The target is Probable monooxygenase component B, from Pseudomonadota.

Target sequence: MFDPRQFRNALGHFATGVAIVTTKDSQGGAIGLTINSFASVSLEPPLVLWSLARNAWSVAAFEAAEFFAIHVLAEDQQDLSNRFARASEDKFANVKTSAGLGGVPLLTGCPAVFQCSTERHYDGGDHIIIVGRVESFHTEERPPLLFHRGRYLATPEGCAA

Starting binder: SKPLYNLDKFVERQVIRFLQKFVEENPDATEEELIEAGYKHLESIRNTPEYKALFAKLSPEDKAKVDKIFARKRLNVEYFAQQEFGGPIDSV

This is the structural model for those sequences.
Amino acid sequence: MFDPRQFRNALGHFATGVAIVTTKDSQGGAIGLTINSFASVSLEPPLVLWSLARNAWSVAAFEAAEFFAIHVLAEDQQDLSNRFARASEDKFANVKTSAGLGGVPLLTGCPAVFQCSTERHYDGGDHIIIVGRVESFHTEERPPLLFHRGRYLATPEGCAA
Amino acid sequence: SKPLYNLDKFVERQVIRFLQKFVEENPDATEEELIEAGYKHLESIRNTPEYKALFAKLSPEDKAKVDKIFARKRLNVEYFAQQEFGGPIDSV
Repeated sequence: MFDPRQFRNALGHFATGVAIVTTKDSQGGAIGLTINSFASVSLEPPLVLWSLARNAWSVAAFEAAEFFAIHVLAEDQQDLSNRFARASEDKFANVKTSAGLGGVPLLTGCPAVFQCSTERHYDGGDHIIIVGRVESFHTEERPPLLFHRGRYLATPEGCAA
Repeated sequence: SKPLYNLDKFVERQVIRFLQKFVEENPDATEEELIEAGYKHLESIRNTPEYKALFAKLSPEDKAKVDKIFARKRLNVEYFAQQEFGGPIDSV
């Protein structure tokens, strides 16, 4: 009914952070993609969500995943965002990772990392809504990477706290 | 299974490589042209010697799953095109 491009542009007026979600596939291969759909859900139990396009390359991995990690990106991580946003043969080449919960690859240097167990999937039309129970988290003081109307932004200099 | 996984990953890499090259070489291509080229390339993979070698390693049970893999790759071609023309992030 709506023109999809106009609707997406309208949705883009809502400024977001940027995150990378990671997991392992069935053979232990590293899986990751950039999203802007991260949202908090609940403090008790500690729940977050994000959504995944049903036609994404990584759907089989995330549908089967017991664990995943959500990484909130810093303003100086735009290149990392772009690397994980597009399909490529080797997203993790030369990317420093450590092993998280369930062996899920963790990225370094991110302002926030949420290590999750998969709580539930919900039907979201052309997306799957994925709810994670946060088993542990880590934060660092870093300015965030922002996304607004299809553009990366940083927090403005001189903006009052 | 490991052989089915290897076939799946081979096809995926070939499609991704093709789509990236197509965009670089055809900056004026439309979304429809990109999708159609991706579909055509995906079908052509079945005729390559590398694919045939991987397919031959599959059990009869896994051979029956290959059509679903290819159906999935068609959706992935569409996803690639959506990101190329609509923006790079898997957004709401």

Every structure and effect described here is computed, not measured, and rests on a prediction model's assessment of the interface.

We begin with Q82L, in the binder's fourth helix, and the predicted effect is strongly negative. In the starting binder, our reference for now, Q82 hydrogen bonds to the target's N55. Leucine is similar in size but cannot form that bond, and the model no longer places the binder with confidence. The polar amide probably matters, although we have no reliable new contacts to inspect.

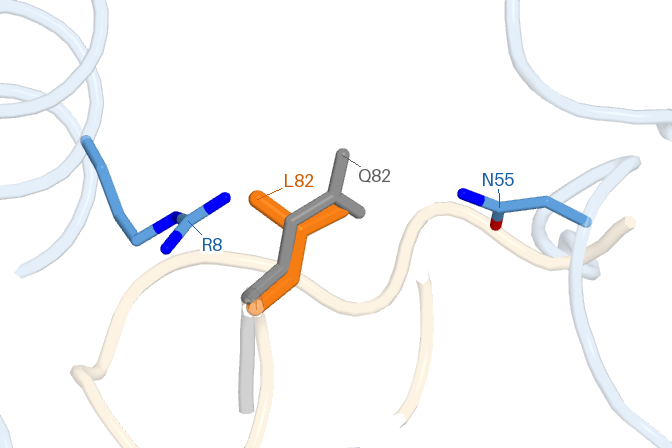
Q82L laid onto the earlier pose near target R8 and N55, with the old side chain gray, the new one orange and target residues blue. These views use one predicted model apiece and draw its polar contacts as dashes; the text goes by what most predictions agree on, which may be fewer bonds.

Next comes I16Y, in the first helix, which is predicted to bind much worse. The binder's I16 nestles against target W57, A87 and S88. With tyrosine there is no dependable pose, perhaps because a long aromatic side chain cannot fit a space that suits compact isoleucine.

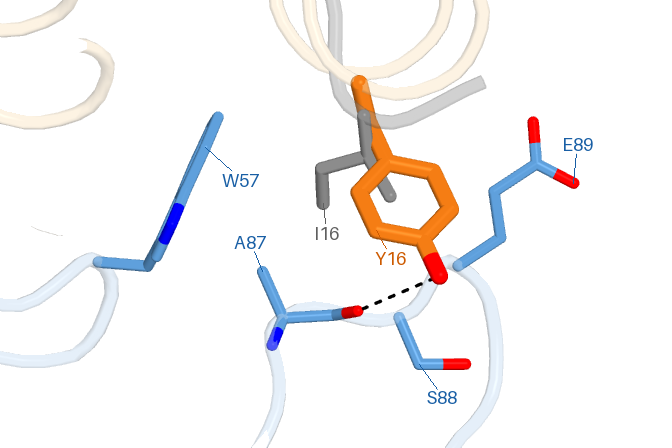
I16Y with target W57, A87, S88 and E89.

One turn earlier on that helix, E12D brings a predicted loss. Both glutamate and aspartate rest against the target's W57, so the contacts do not explain it. The charge is the same, and one possibility is that the shorter side chain covers the tryptophan less well.

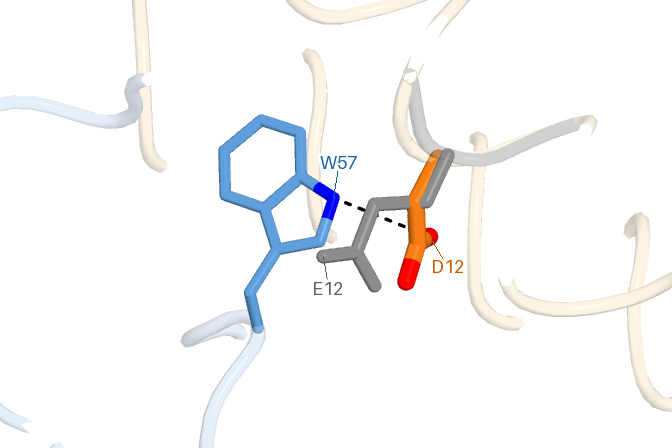
E12D beside target W57.

With S1P, at the binder's N-terminus, predicted affinity rises. Serine has no consistent contact with the target, and proline only grazes the target's Q27. Proline restricts the backbone, but so faint a contact offers little explanation. We carry the change forward, and this design becomes the reference.

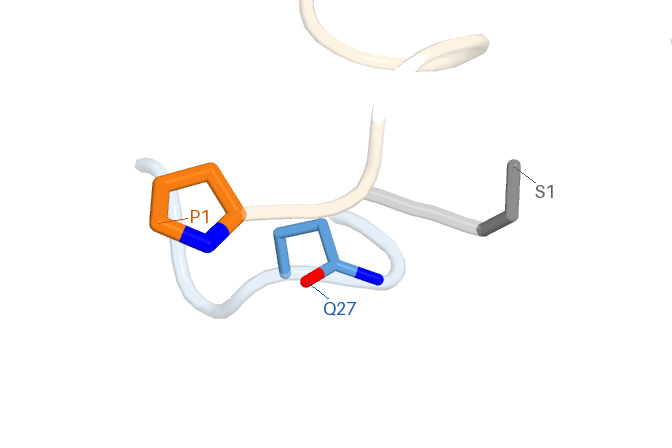
S1P near target Q27, with the old binder laid onto the new pose.

Back in the first helix, Q20M is predicted to be advantageous. Glutamine hydrogen bonds to the backbone of target A87, whereas methionine just brushes A87 and S88. Meanwhile, at the binder's far end, V92 comes to rest on target H127. Evidently this hydrogen bond is dispensable. A flexible, nonpolar side chain may sit more comfortably here, though its own contacts are sparse. The reference now carries S1P/Q20M.

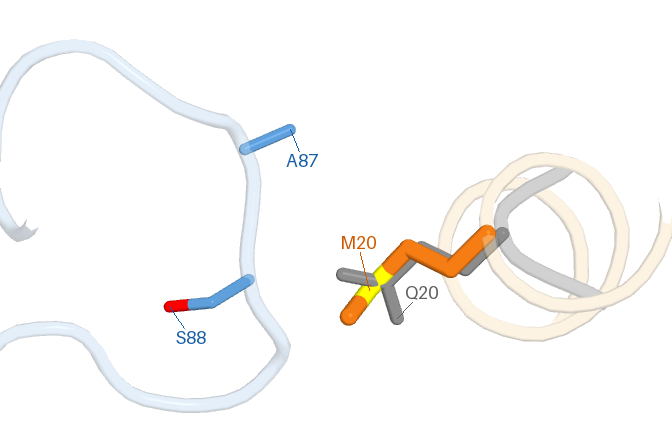
Q20M with target A87 and S88.

The reversal P1S leaves predicted affinity about level. In this comparison proline has no lasting contact, serine grazes target Q27, and the binder's V92 loses its contact with target H127. That casts doubt on the earlier gain from proline, which at least is not needed once M20 is present. The reference keeps P1.

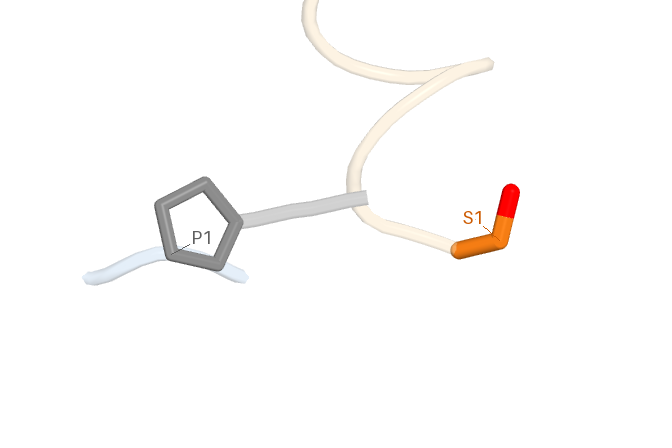
P1S, with the old binder laid onto the new pose and no target residue close enough to draw.

In the binder's C-terminal loop, S91A is predicted to be tolerated. Serine hydrogen bonds to the target's N36, while alanine, lacking the hydroxyl, only skims it. That bond appears to contribute little. Without a gain, the change is not kept.

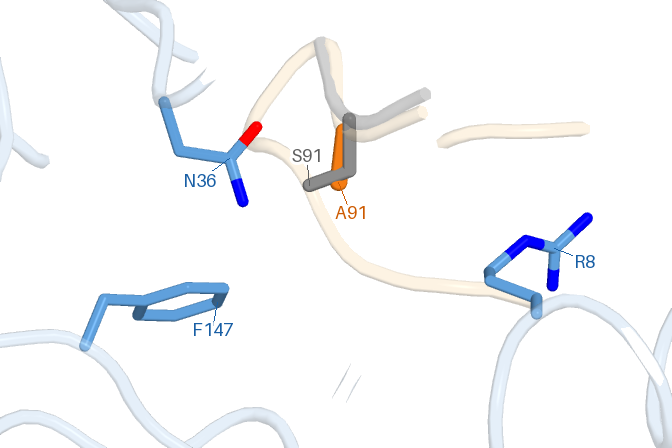
S91A with target R8, N36 and F147.

The predicted effect of E78D, in the fourth helix, is neutral. Either acid makes only glancing contact with target N55, so there is presumably little to lose by shortening it. The binder's V92 again leaves target H127 at no apparent cost, which makes that contact a weak explanation for the benefit of Q20M.

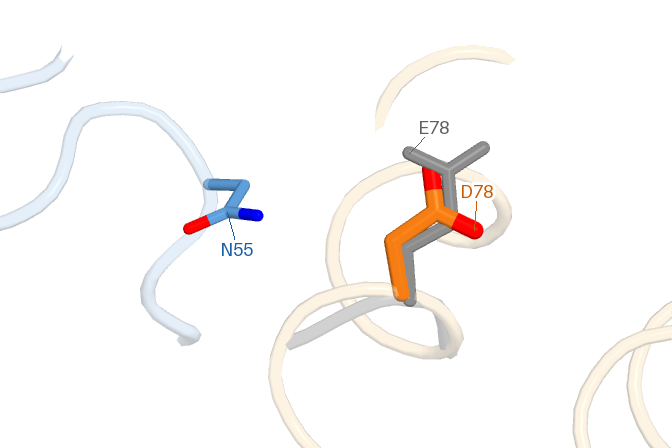
E78D beside target N55.

K2M, in the N-terminal loop, gives neither a predicted gain nor a loss. Lysine hardly reaches the target's Q27, and methionine settles against it. Extra nonpolar contact with a polar loop residue seems to be worth little, and the reference stands.

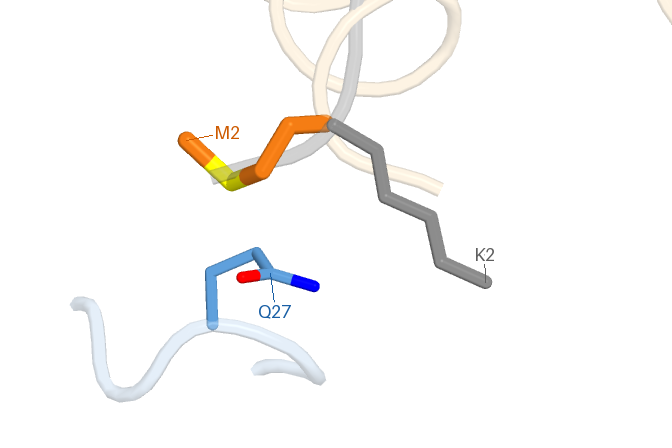
K2M beside target Q27.

At the end of the fourth helix, G86S is predicted to bind about as well as the reference. Glycine's backbone hydrogen bonds to target R8, whereas serine leans against that arginine. There appears to be room for a small side chain, but we have no reason to keep it.

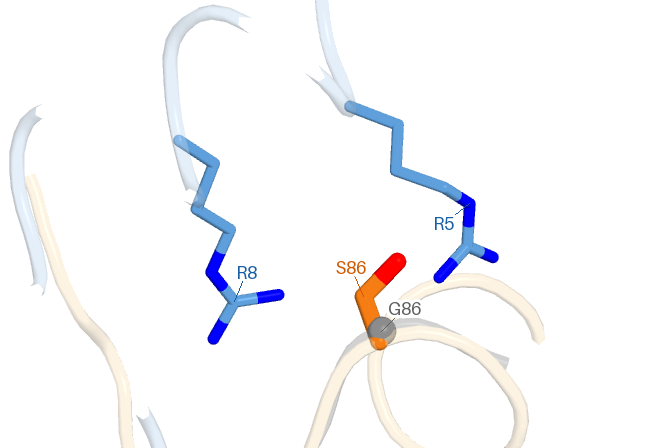
G86S with target R5 and R8.

Now take Y5R, in the first helix, where predicted affinity falls sharply. Tyrosine hydrogen bonds to target D25 and lies against both D25 and Q27. You might expect arginine to pair with the aspartate, but it retains only the Q27 contact.

Elsewhere, the binder's K9 loses its salt bridge to target D25, L19 leaves target W57, and P88 leaves target A85. A new contact between binder R13 and target E89 does not compensate. The tyrosine's ring and hydroxyl probably help position the whole helix.

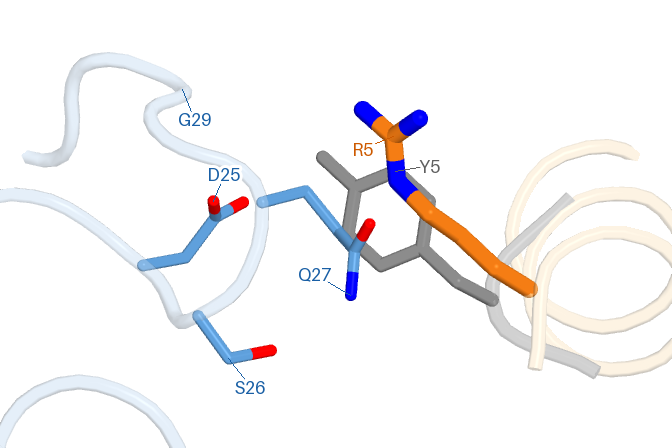
Y5R with target D25, S26, Q27 and G29.

In the fourth helix, Y79L produces a large predicted loss. Tyrosine spreads across target A53, N55, A56 and W57, while leucine reaches only N55 and A56. The binder's tail suffers too: P88 leaves target A85, and D90 loses its hydrogen bonds to target H127 and the backbone of A53. Being hydrophobic is apparently not enough here. A broad, flat ring may both cover this patch and help seat the tail.

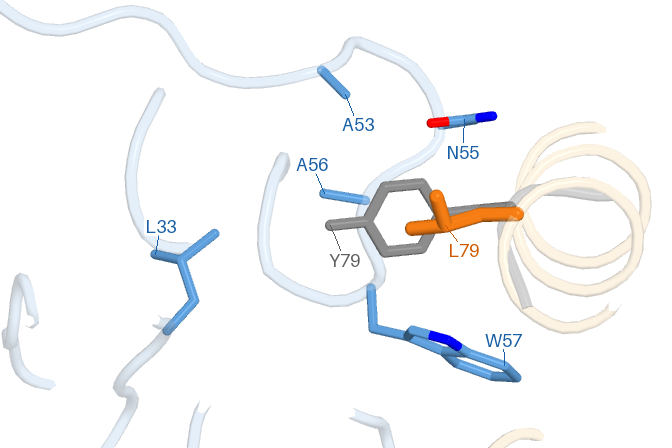
Y79L with target L33, A53, N55, A56 and W57.

R17K, in the first helix, leaves predicted binding essentially unchanged. Arginine forms a salt bridge with target E89, and lysine stays in contact without forming one. The bond between binder S91 and target N36 also disappears. Neither interaction seems essential, although this design retains the positive charge and so does not test its value. R17 stays.

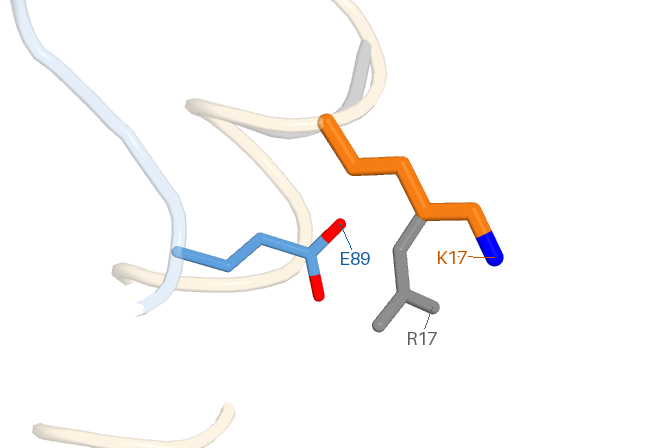
R17K beside target E89.

F80R, in the fourth helix, is predicted to be severely damaging. Phenylalanine sits against target W57 and A87. Arginine makes only marginal contact with these and with target R86, and the binder's L19 also comes away from W57. The likely cost is the loss of nonpolar packing around the tryptophan, possibly compounded by placing a positive charge near R86.

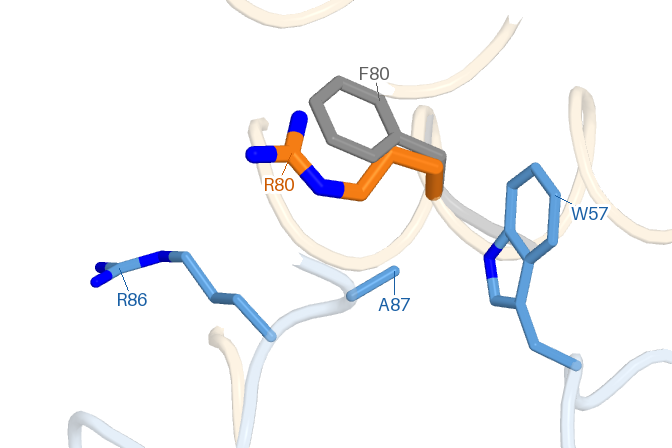
F80R with target W57, R86 and A87.

We return to binder position 79 with Y79F, which is predicted to be tolerated. Phenylalanine preserves tyrosine's contacts with target A53, N55, A56 and W57. Set this beside the leucine design, and the inference is that the aromatic ring matters while the hydroxyl is optional. The reference retains tyrosine.

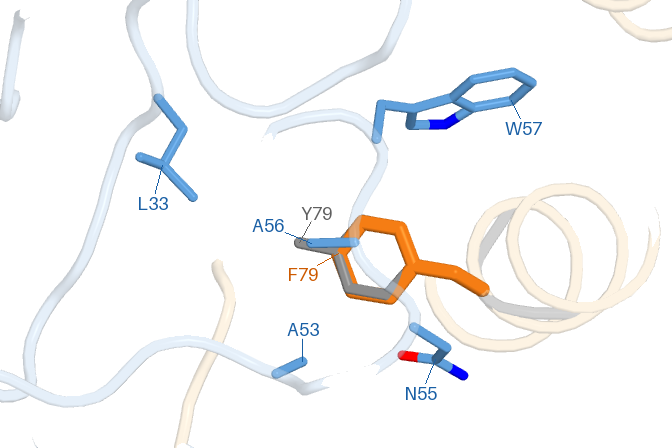
Y79F with target L33, A53, N55, A56 and W57.

A turn earlier in the same helix, N76Y is predicted to bind far worse. The binder's asparagine hydrogen bonds to the backbone of target N55 and A56 and rests against W57. A small amide is well suited to meeting a loop's backbone so closely. Tyrosine probably breaks those bonds and crowds the loop, but the resulting pose is too uncertain to confirm this.

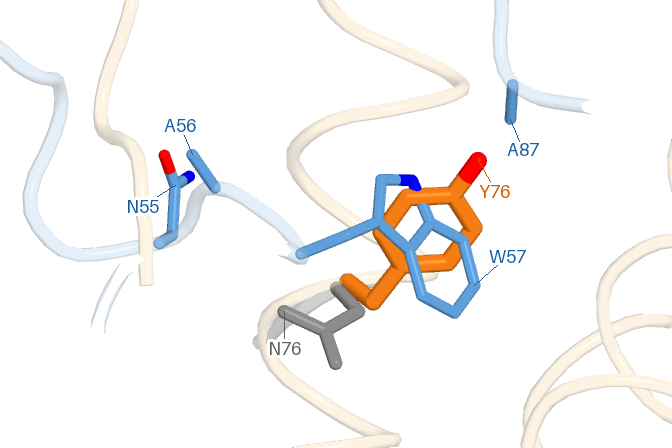
N76Y laid onto the earlier pose, with target N55, A56, W57 and A87.

With S91D, in the tail, predicted affinity holds steady. The binder trades serine's hydrogen bond to target N36 for a salt bridge to target R8. A new charge pair sounds attractive, but its benefit may be offset by the cost of shedding water. Serine, alanine and aspartate all serve about equally, and serine stays.

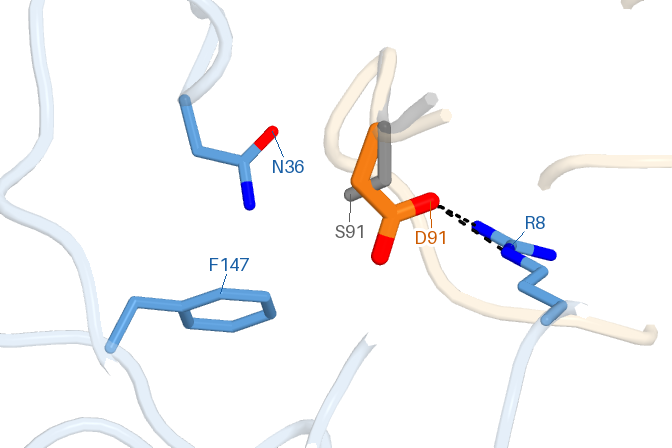
S91D with target R8, N36 and F147.

For K73R, in the fourth helix, the predicted effect is negligible. Lysine has no persistent target contact, and arginine just reaches the target's W57. So slight a touch presumably adds little, and the change is not adopted.

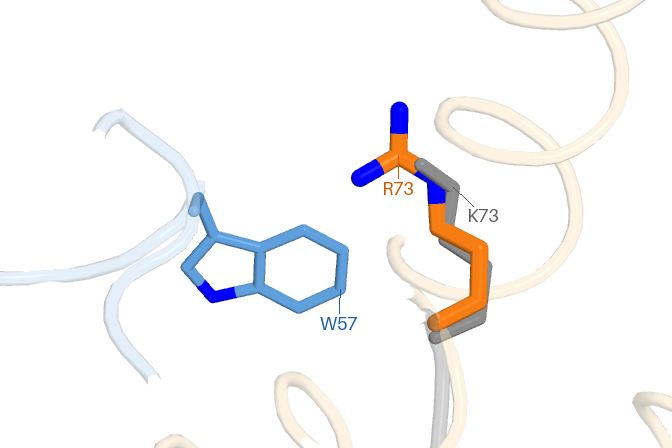
K73R near target W57.

The best design overall is therefore S1P/Q20M. It is predicted to bind much better than the starting binder, with a confidently modelled interface, although the contacts explain neither gain well.

Final binder: PKPLYNLDKFVERQVIRFLMKFVEENPDATEEELIEAGYKHLESIRNTPEYKALFAKLSPEDKAKVDKIFARKRLNVEYFAQQEFGGPIDSV

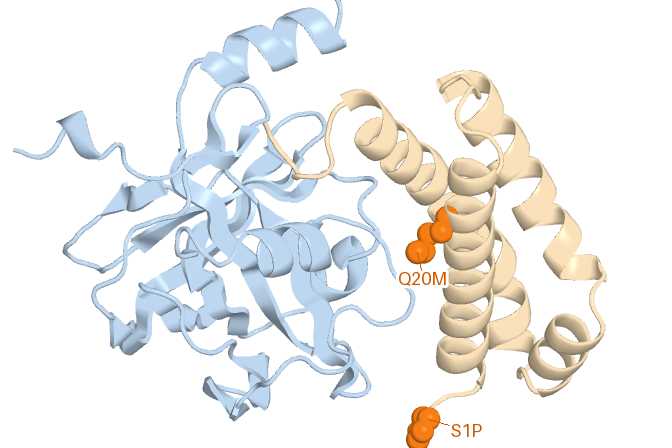
The whole final complex, with the target pale blue, the binder pale orange and the side chains that differ from the start as orange spheres.

So what does this target want? The predictions favor a close fit around its loop from N55 to W57. On the binder, that means an aromatic ring at 79, either tyrosine or phenylalanine, and nonpolar packing from F80 and the compact I16. It also means amides at 76 and 82 to hydrogen bond with the loop, and glutamate over aspartate at 12. Beyond that patch, the predictions favor tyrosine at 5, facing target D25, and methionine over glutamine at 20.

In the binder's tail, I89 lies against target T34, I35, N36, F147 and Y152, and D90 bonds to target A53 and H127. Both look important, but neither is tested by a change. Binder positions 2, 17, 73, 78, 86 and 91 accept the changes tried, and any preference for proline at 1 is uncertain.

The predictions argue against bulky rings at 16 and 76, arginine in place of the rings at 5 and 80, and leucine at 79 or 82. They give little reward for simply adding contacts at the edges of the interface.